# Fitting a Minibinder to Archease

An aspartate stands on a helix of archease from the DPANN group of archaea, offering a negative charge close to two nonpolar valines. Across this site lies a helical minibinder of 72 residues.

Target sequence: MEIMEPNSAIPKFKYLDHTSEAKFQANGATMEEAFAHSVLAMFNMLTDIKKVKPVLRKEIEIKAPKLDTLLFDFLDQFVVLLDTDGFIANQVDSLKITKKFEMYTLKAIVRGDSYKDYDVHGSLKAITYNDMVIKQQKNGTWIVQVVVDI

Starting binder: LEERKRELNAEQARLKAQLPVVRAEIERRRGRGEDASEAERREEELVAELKEVHAQLREVQYAIAEEREAAQ

Folding the sequences together gives this model.
Amino acid sequence: MEIMEPNSAIPKFKYLDHTSEAKFQANGATMEEAFAHSVLAMFNMLTDIKKVKPVLRKEIEIKAPKLDTLLFDFLDQFVVLLDTDGFIANQVDSLKITKKFEMYTLKAIVRGDSYKDYDVHGSLKAITYNDMVIKQQKNGTWIVQVVVDI
Amino acid sequence: LEERKRELNAEQARLKAQLPVVRAEIERRRGRGEDASEAERREEELVAELKEVHAQLREVQYAIAEEREAAQ
Repeated sequence: MEIMEPNSAIPKFKYLDHTSEAKFQANGATMEEAFAHSVLAMFNMLTDIKKVKPVLRKEIEIKAPKLDTLLFDFLDQFVVLLDTDGFIANQVDSLKITKKFEMYTLKAIVRGDSYKDYDVHGSLKAITYNDMVIKQQKNGTWIVQVVVDI
Repeated sequence: LEERKRELNAEQARLKAQLPVVRAEIERRRGRGEDASEAERREEELVAELKEVHAQLREVQYAIAEEREAAQ
């Protein structure tokens, strides 16, 4: 934010860009569940998703040759939808990941609402590959970890 | 790459700030029975521009990841 005076080319001050990041981990009994919970974790940074009404439906399909790219592209779709449609996801009705011939396909049905009626705070600029984790733990459950630019 | 990311993030923010303004103008005109077609065209252009910025950001994030991995 800058404070400007009339007929002045020099503001009194300005704020410089500084990279800001958030990191979350999502857990699931399956890889699909961990992917689904990562969507919820991401949007819960912006608003209390328990208050969001699941009145809009989105179908998502992503294809990628690697799991990290699959997760990245999946989450990135929501950053696009947030920016273009104001969509806040709060429910994942289904999520299936299949692999054929070295290609993963993710299909999901997700529900949520437009941000207009909710107390939305912060920002979500981009998904990153930085420190990304997709792994199965010793007990068989799954963790995904994602860093996002905010 | 970091400078390009900053430029794209600035454009992302600029476009995001314009969408609610244009959408409010569309609603205002429709509520008064006025022609909203120019504002509707602007909205379509903003959405397309924003999607293009996102596509470029995806490419930049991938390139940053590749550069970081190569340095390891």

All structures and binding effects here are computed, not measured, and may be mistaken.

The aspartate is the target's D83, which meets the binder's Q12 and K16 from helix 1 and L50 and H54 from helix 2. Further along helix 2, the binder reaches the target's F72, D76, Y129 and D149. Every substitution is made in the binder, and each mutant is compared with the reference, the best design up to that point.

## L50→R

The predicted outcome of L50→R is a large loss of affinity. Leucine packs against the target's D83 and T84, whereas arginine yields no reliable bound arrangement. Although a positive charge near D83 looks attractive, the position probably needs a compact nonpolar group. Leucine stays.

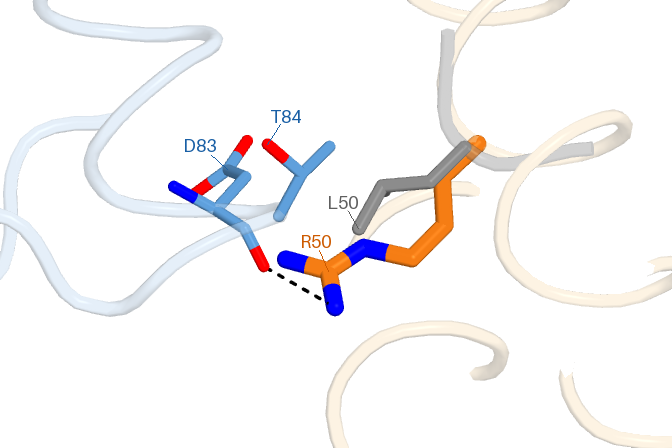
L50→R beside the target's D83 and T84, with the old side chain gray, the new one orange and target residues blue. In every panel, a dashed line is a polar contact in that particular model; the text goes by what most predictions agree on, which may be fewer bonds.

## V47→E

Here V47→E sharply lowers predicted binding. Valine rests on the target's T84, but glutamate only grazes it, and the binder's R58 stops packing against target D76. An added negative charge may be unwelcome along this acidic helix. Valine stays.

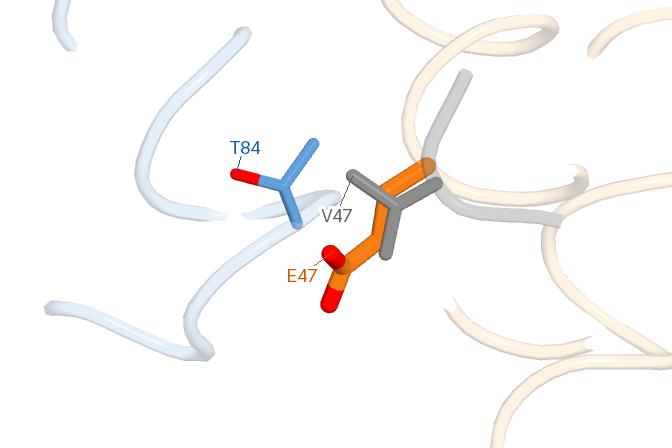
V47→E beside the target's T84.

## A65→V

Introducing A65→V is expected to lower binding. Both residues pack on the target's Y129, but contacts shift elsewhere: the binder's R58 and Q61 gain some, while Q12 loses both hydrogen bonds and K51 leaves target T84. Valine, branched close to the backbone, may nudge the binder out of position. The reference is unchanged.

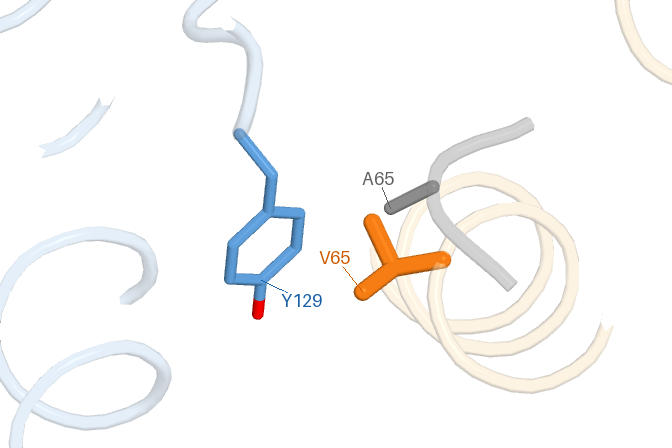
A65→V beside the target's Y129.

## Q12→R

Modelled affinity following Q12→R turns out higher. Glutamine hydrogen-bonds to the target's D83 and the backbone of K125. Arginine instead forms a salt bridge with D83, hydrogen-bonds to the backbone of target L124 and packs along K125. Pairing opposite charges probably accounts for the gain, and this mutant becomes the reference.

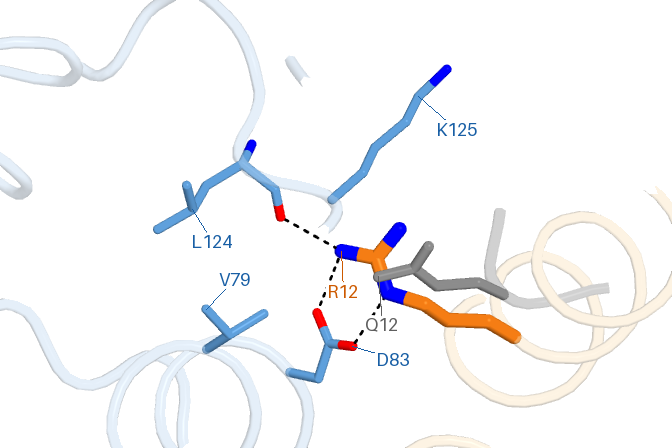
Q12→R among the target's V79, D83, L124 and K125.

## H54→Y

H54→Y weakens predicted binding to the target. Like histidine, tyrosine packs on the target's V79 and V80 and hydrogen-bonds to D83. It also presses against D83, however, and the binder's R12 loses its salt bridge there and its bond to target L124. The larger ring seems to improve its own packing at a neighbor's expense. Histidine stays.

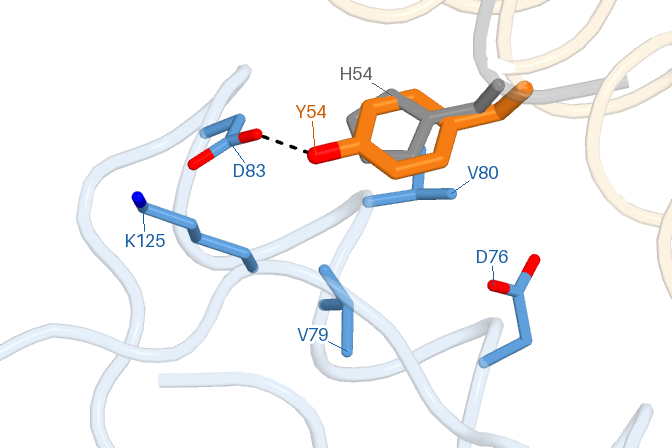
H54→Y near the target's V79, V80 and D83.

## Q61→N

With Q61→N, computed binding suffers. Glutamine packs on the target's F72 and T128 and hydrogen-bonds to D149; asparagine keeps only F72. The same amide, one carbon shorter, apparently cannot span the distance. Glutamine stays.

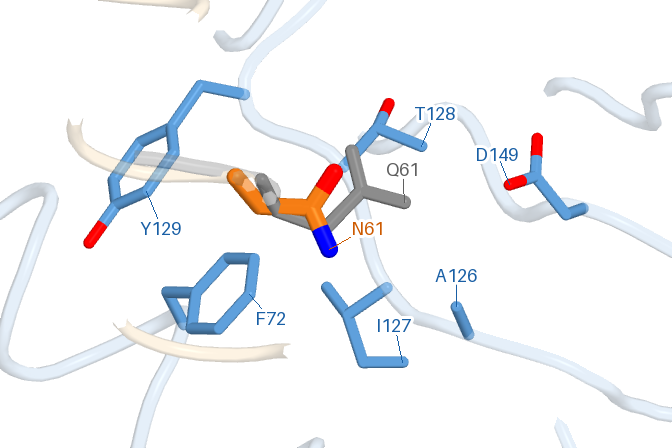
Q61→N near the target's F72, T128 and D149.

## N9→F

For N9→F, the prediction is a gain of affinity. Asparagine scarcely reaches the target's K125, while phenylalanine packs against K125, A126 and D149. Even charged residues have nonpolar carbons, and the ring probably helps by covering this underused strand surface. The new reference carries both F9 and R12.

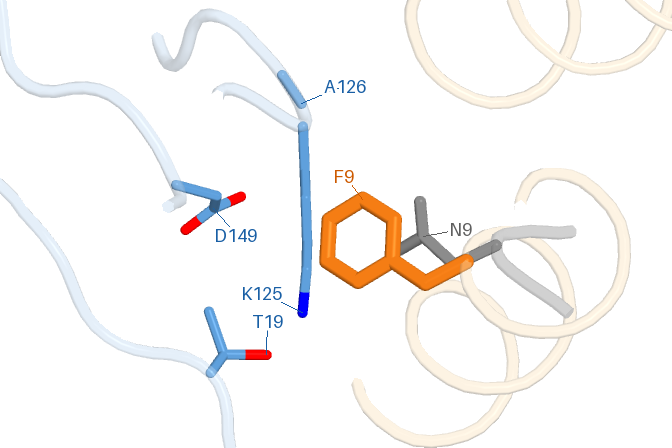
N9→F against the target's K125, A126 and D149.

## A10→R

Here A10→R keeps predicted binding steady. Alanine has no lasting target contact, and arginine merely brushes the target's D17 without forming a salt bridge. The substitution is not kept.

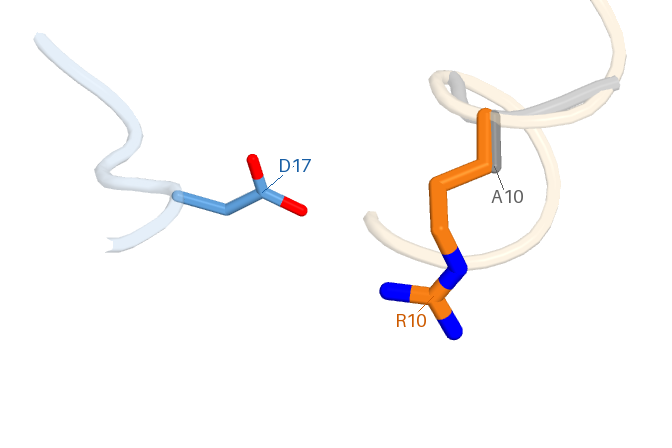
A10→R near the target's D17.

## E69→R

Introducing E69→R is expected to leave binding intact. Glutamate makes no persistent contact with the target. Arginine comes near the like charge of target K66, with little apparent cost, perhaps because water screens this edge of the interface. Glutamate stays.

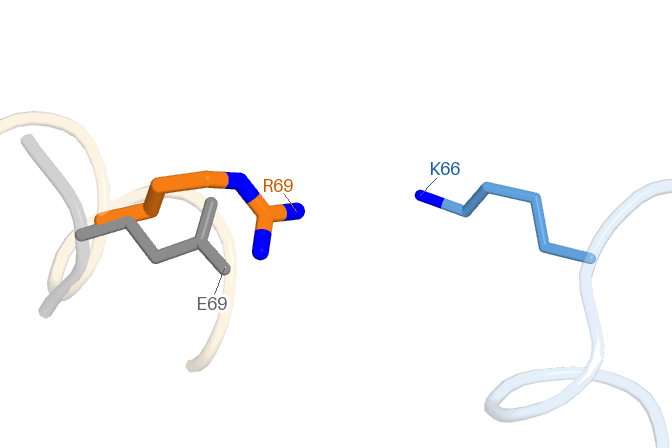
E69→R near the target's K66.

## V47→I

Computed affinity following V47→I is about the same. Isoleucine only skims the target's T84, and the binder's L50 loses its packing there too. Glutamate also loosened the T84 contact at this position, so its penalty more likely reflects charge than lost packing. The reference keeps valine.

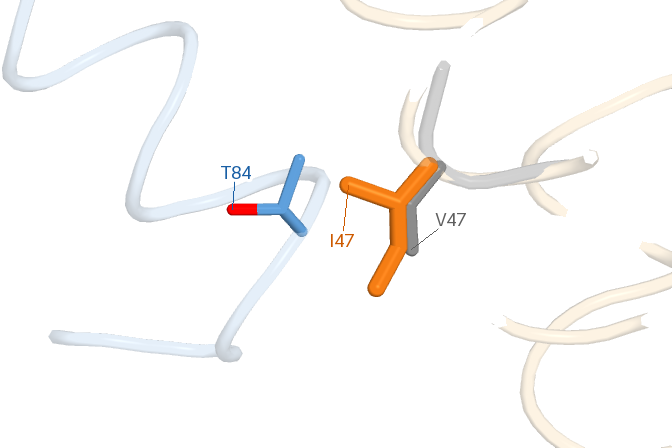
V47→I beside the target's T84.

## E49→Q

E49→Q leaves predicted binding essentially unchanged. Neither side chain engages the target steadily, so removing the charge has little to act on. It is not carried forward.

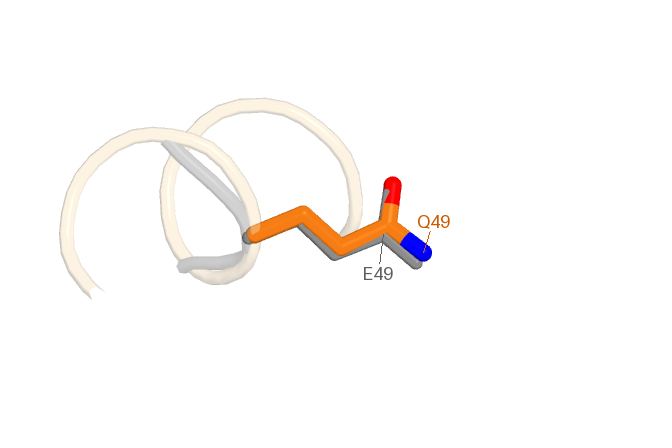
E49→Q, with no target residue close enough to draw.

## K51→R

As for K51→R, modelled binding is largely unaffected. In the current reference, lysine only lightly touches the target's V80 and T84, and arginine just grazes V80. One marginal cation replaces another, and lysine stays.

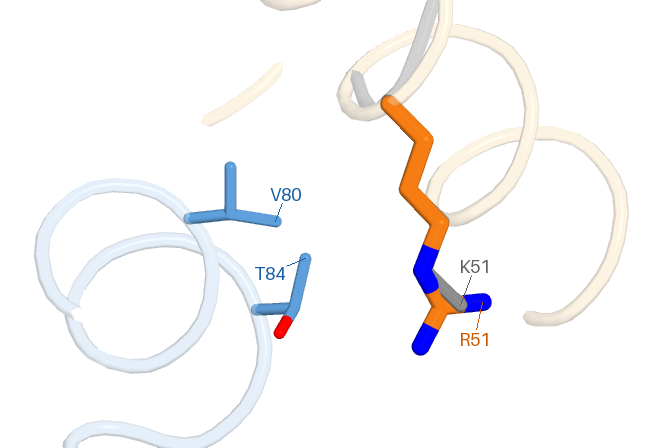
K51→R near the target's V80 and T84.

## A13→D

The predicted outcome of A13→D is no appreciable change in affinity. Although next in sequence to the binder's R12, neither alanine nor aspartate holds a contact with the target. Alanine is retained.

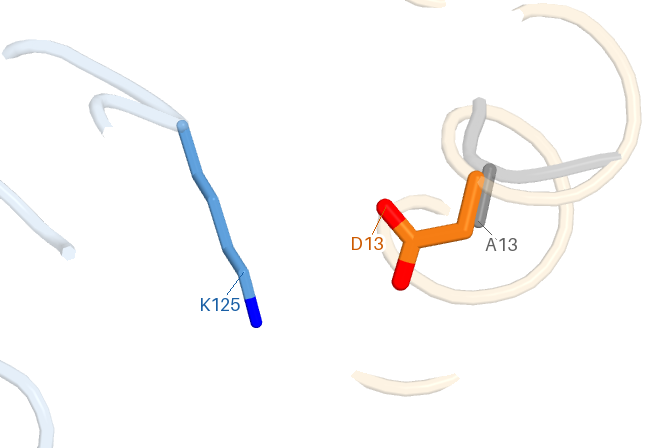
A13→D near the target's K125.

## R12→F

Here R12→F greatly lowers predicted binding. Arginine's salt bridge to the target's D83 and hydrogen bond to L124 disappear, and phenylalanine makes only glancing contact with D83 and K125. The ring that suits position 9 offers nothing to a carboxylate or a backbone carbonyl. Arginine stays.

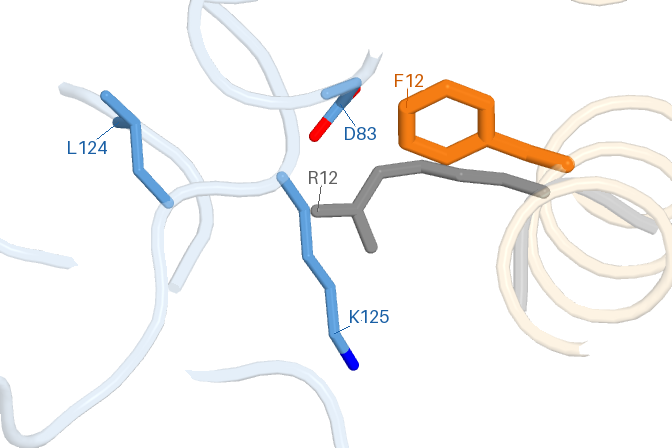
R12→F near the target's D83, L124 and K125.

## R12→Y

Introducing R12→Y is expected to lower binding severely. Tyrosine packs on the target's D83 and hydrogen-bonds to it, but gives up arginine's salt bridge and strand contacts. The binder's H54 also switches its hydrogen bond from target D83 to D76, and F9 and L50 each lose some packing. A neutral hydroxyl appears to be a poor substitute for the charge, and the reference stands.

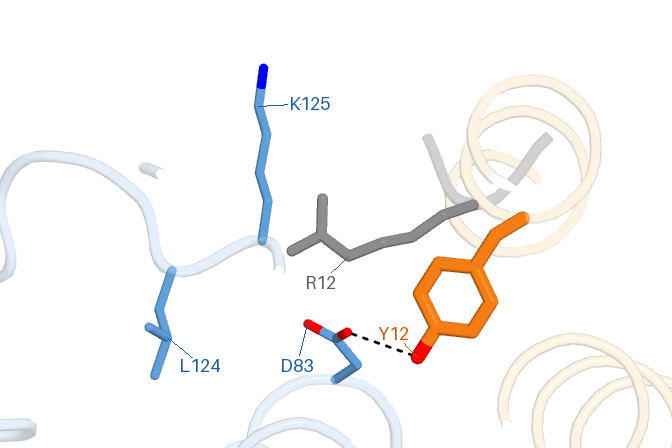
R12→Y near the target's D83, L124 and K125.

## R12→K

Predicted affinity following R12→K turns out roughly unchanged. Lysine preserves the salt bridge to the target's D83 and hydrogen-bonds to the backbone of K125 in place of L124. The two cations fare alike, while glutamine and both aromatics trail arginine, which suggests that positive charge is what matters most here. Arginine is retained.

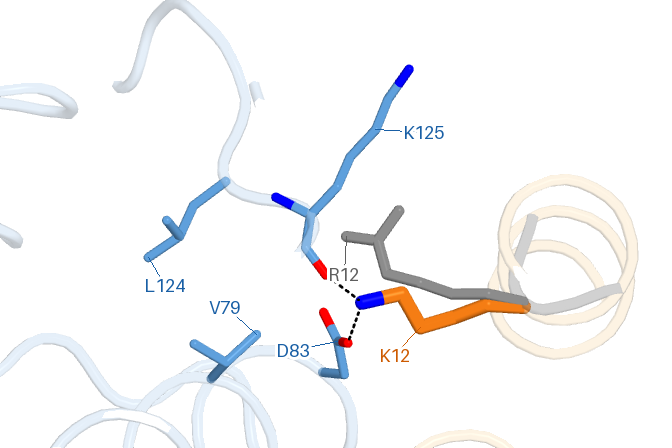
R12→K among the target's V79, D83, L124 and K125.

## K5→N

K5→N greatly weakens modelled binding. Lysine forms a salt bridge with the target's D149, whereas the short, neutral asparagine finds no steady partner. The binder's F9 and Q61 lose their D149 contacts as well, and Q61 leaves target T128. The salt bridge may therefore hold a whole cluster in place. Lysine stays.

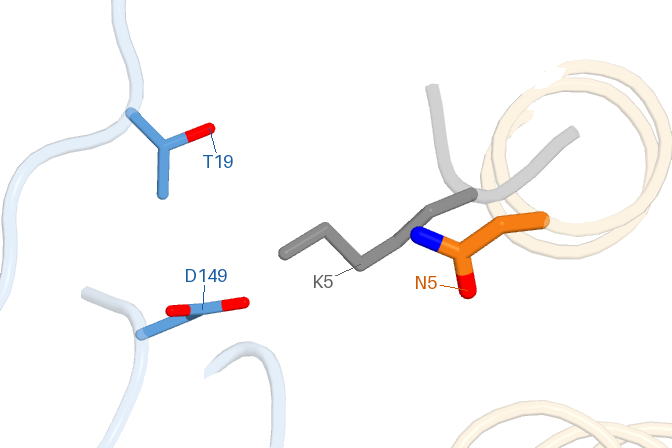
K5→N near the target's T19 and D149.

## E44→R

With E44→R, computed binding is much the same. Neither residue makes a steady target contact, which probably explains why even a charge reversal passes unnoticed. It is not kept.

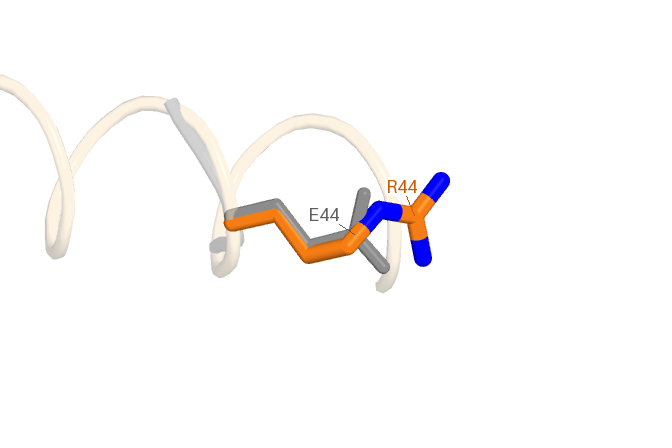
E44→R, with no target residue close enough to draw.

## A65→R

For A65→R, the prediction is little change in affinity. Arginine keeps alanine's packing on the target's Y129 and adds a salt bridge to target D68, but approaches the positive target K66; the two effects may cancel. Since this long side chain is tolerated, valine's penalty here probably comes from its branching more than its size. Alanine stays.

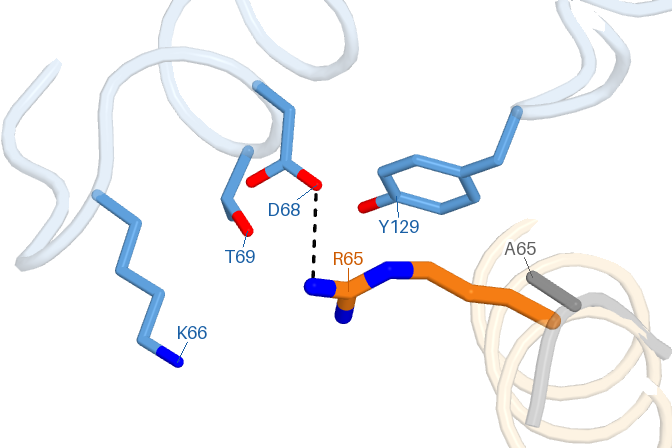
A65→R near the target's K66, D68 and Y129.

## The final design

The best design carries Q12→R and N9→F. It has a confidently modelled interface and is predicted to bind better than the starting binder.

Final binder: LEERKRELFAERARLKAQLPVVRAEIERRRGRGEDASEAERREEELVAELKEVHAQLREVQYAIAEEREAAQ

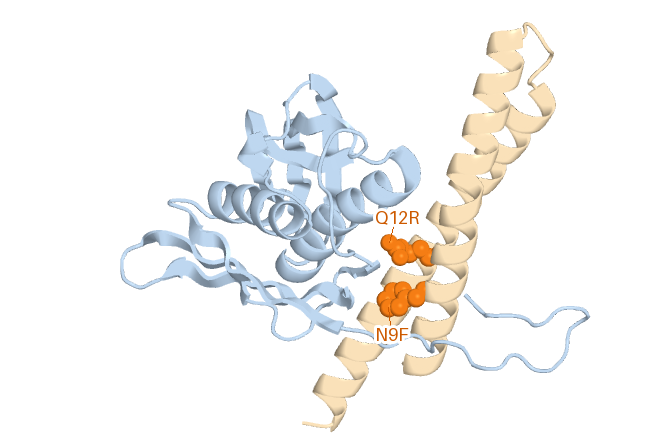
The final complex, with the target pale blue, the binder pale orange and the side chains that differ from the start as orange spheres.

## What the target wants

The predictions favor long, positively charged side chains facing two target aspartates: arginine or lysine at binder position 12 for D83, and lysine at 5 for D149. Between them, phenylalanine at 9 covers the strand surface at target K125 and A126. The binder's K16 and R58 add salt bridges to target D83 and D76, though neither was varied.

On helix 2, they favor close fit: valine or isoleucine at 47 and leucine at 50 beside target T84, histidine at 54 over V79 and V80, glutamine at 61 to reach D149, and alanine or arginine at 65 against Y129.

The models argue against aromatics at 12, shortening to asparagine at 5 or 61, glutamate at 47, arginine at 50, tyrosine at 54 and valine at 65. Changes at the peripheral positions 10, 13, 44, 49, 51 and 69 make little predicted difference. An added charge is favored where it reaches an opposite charge without crowding its neighbors or meeting a like one.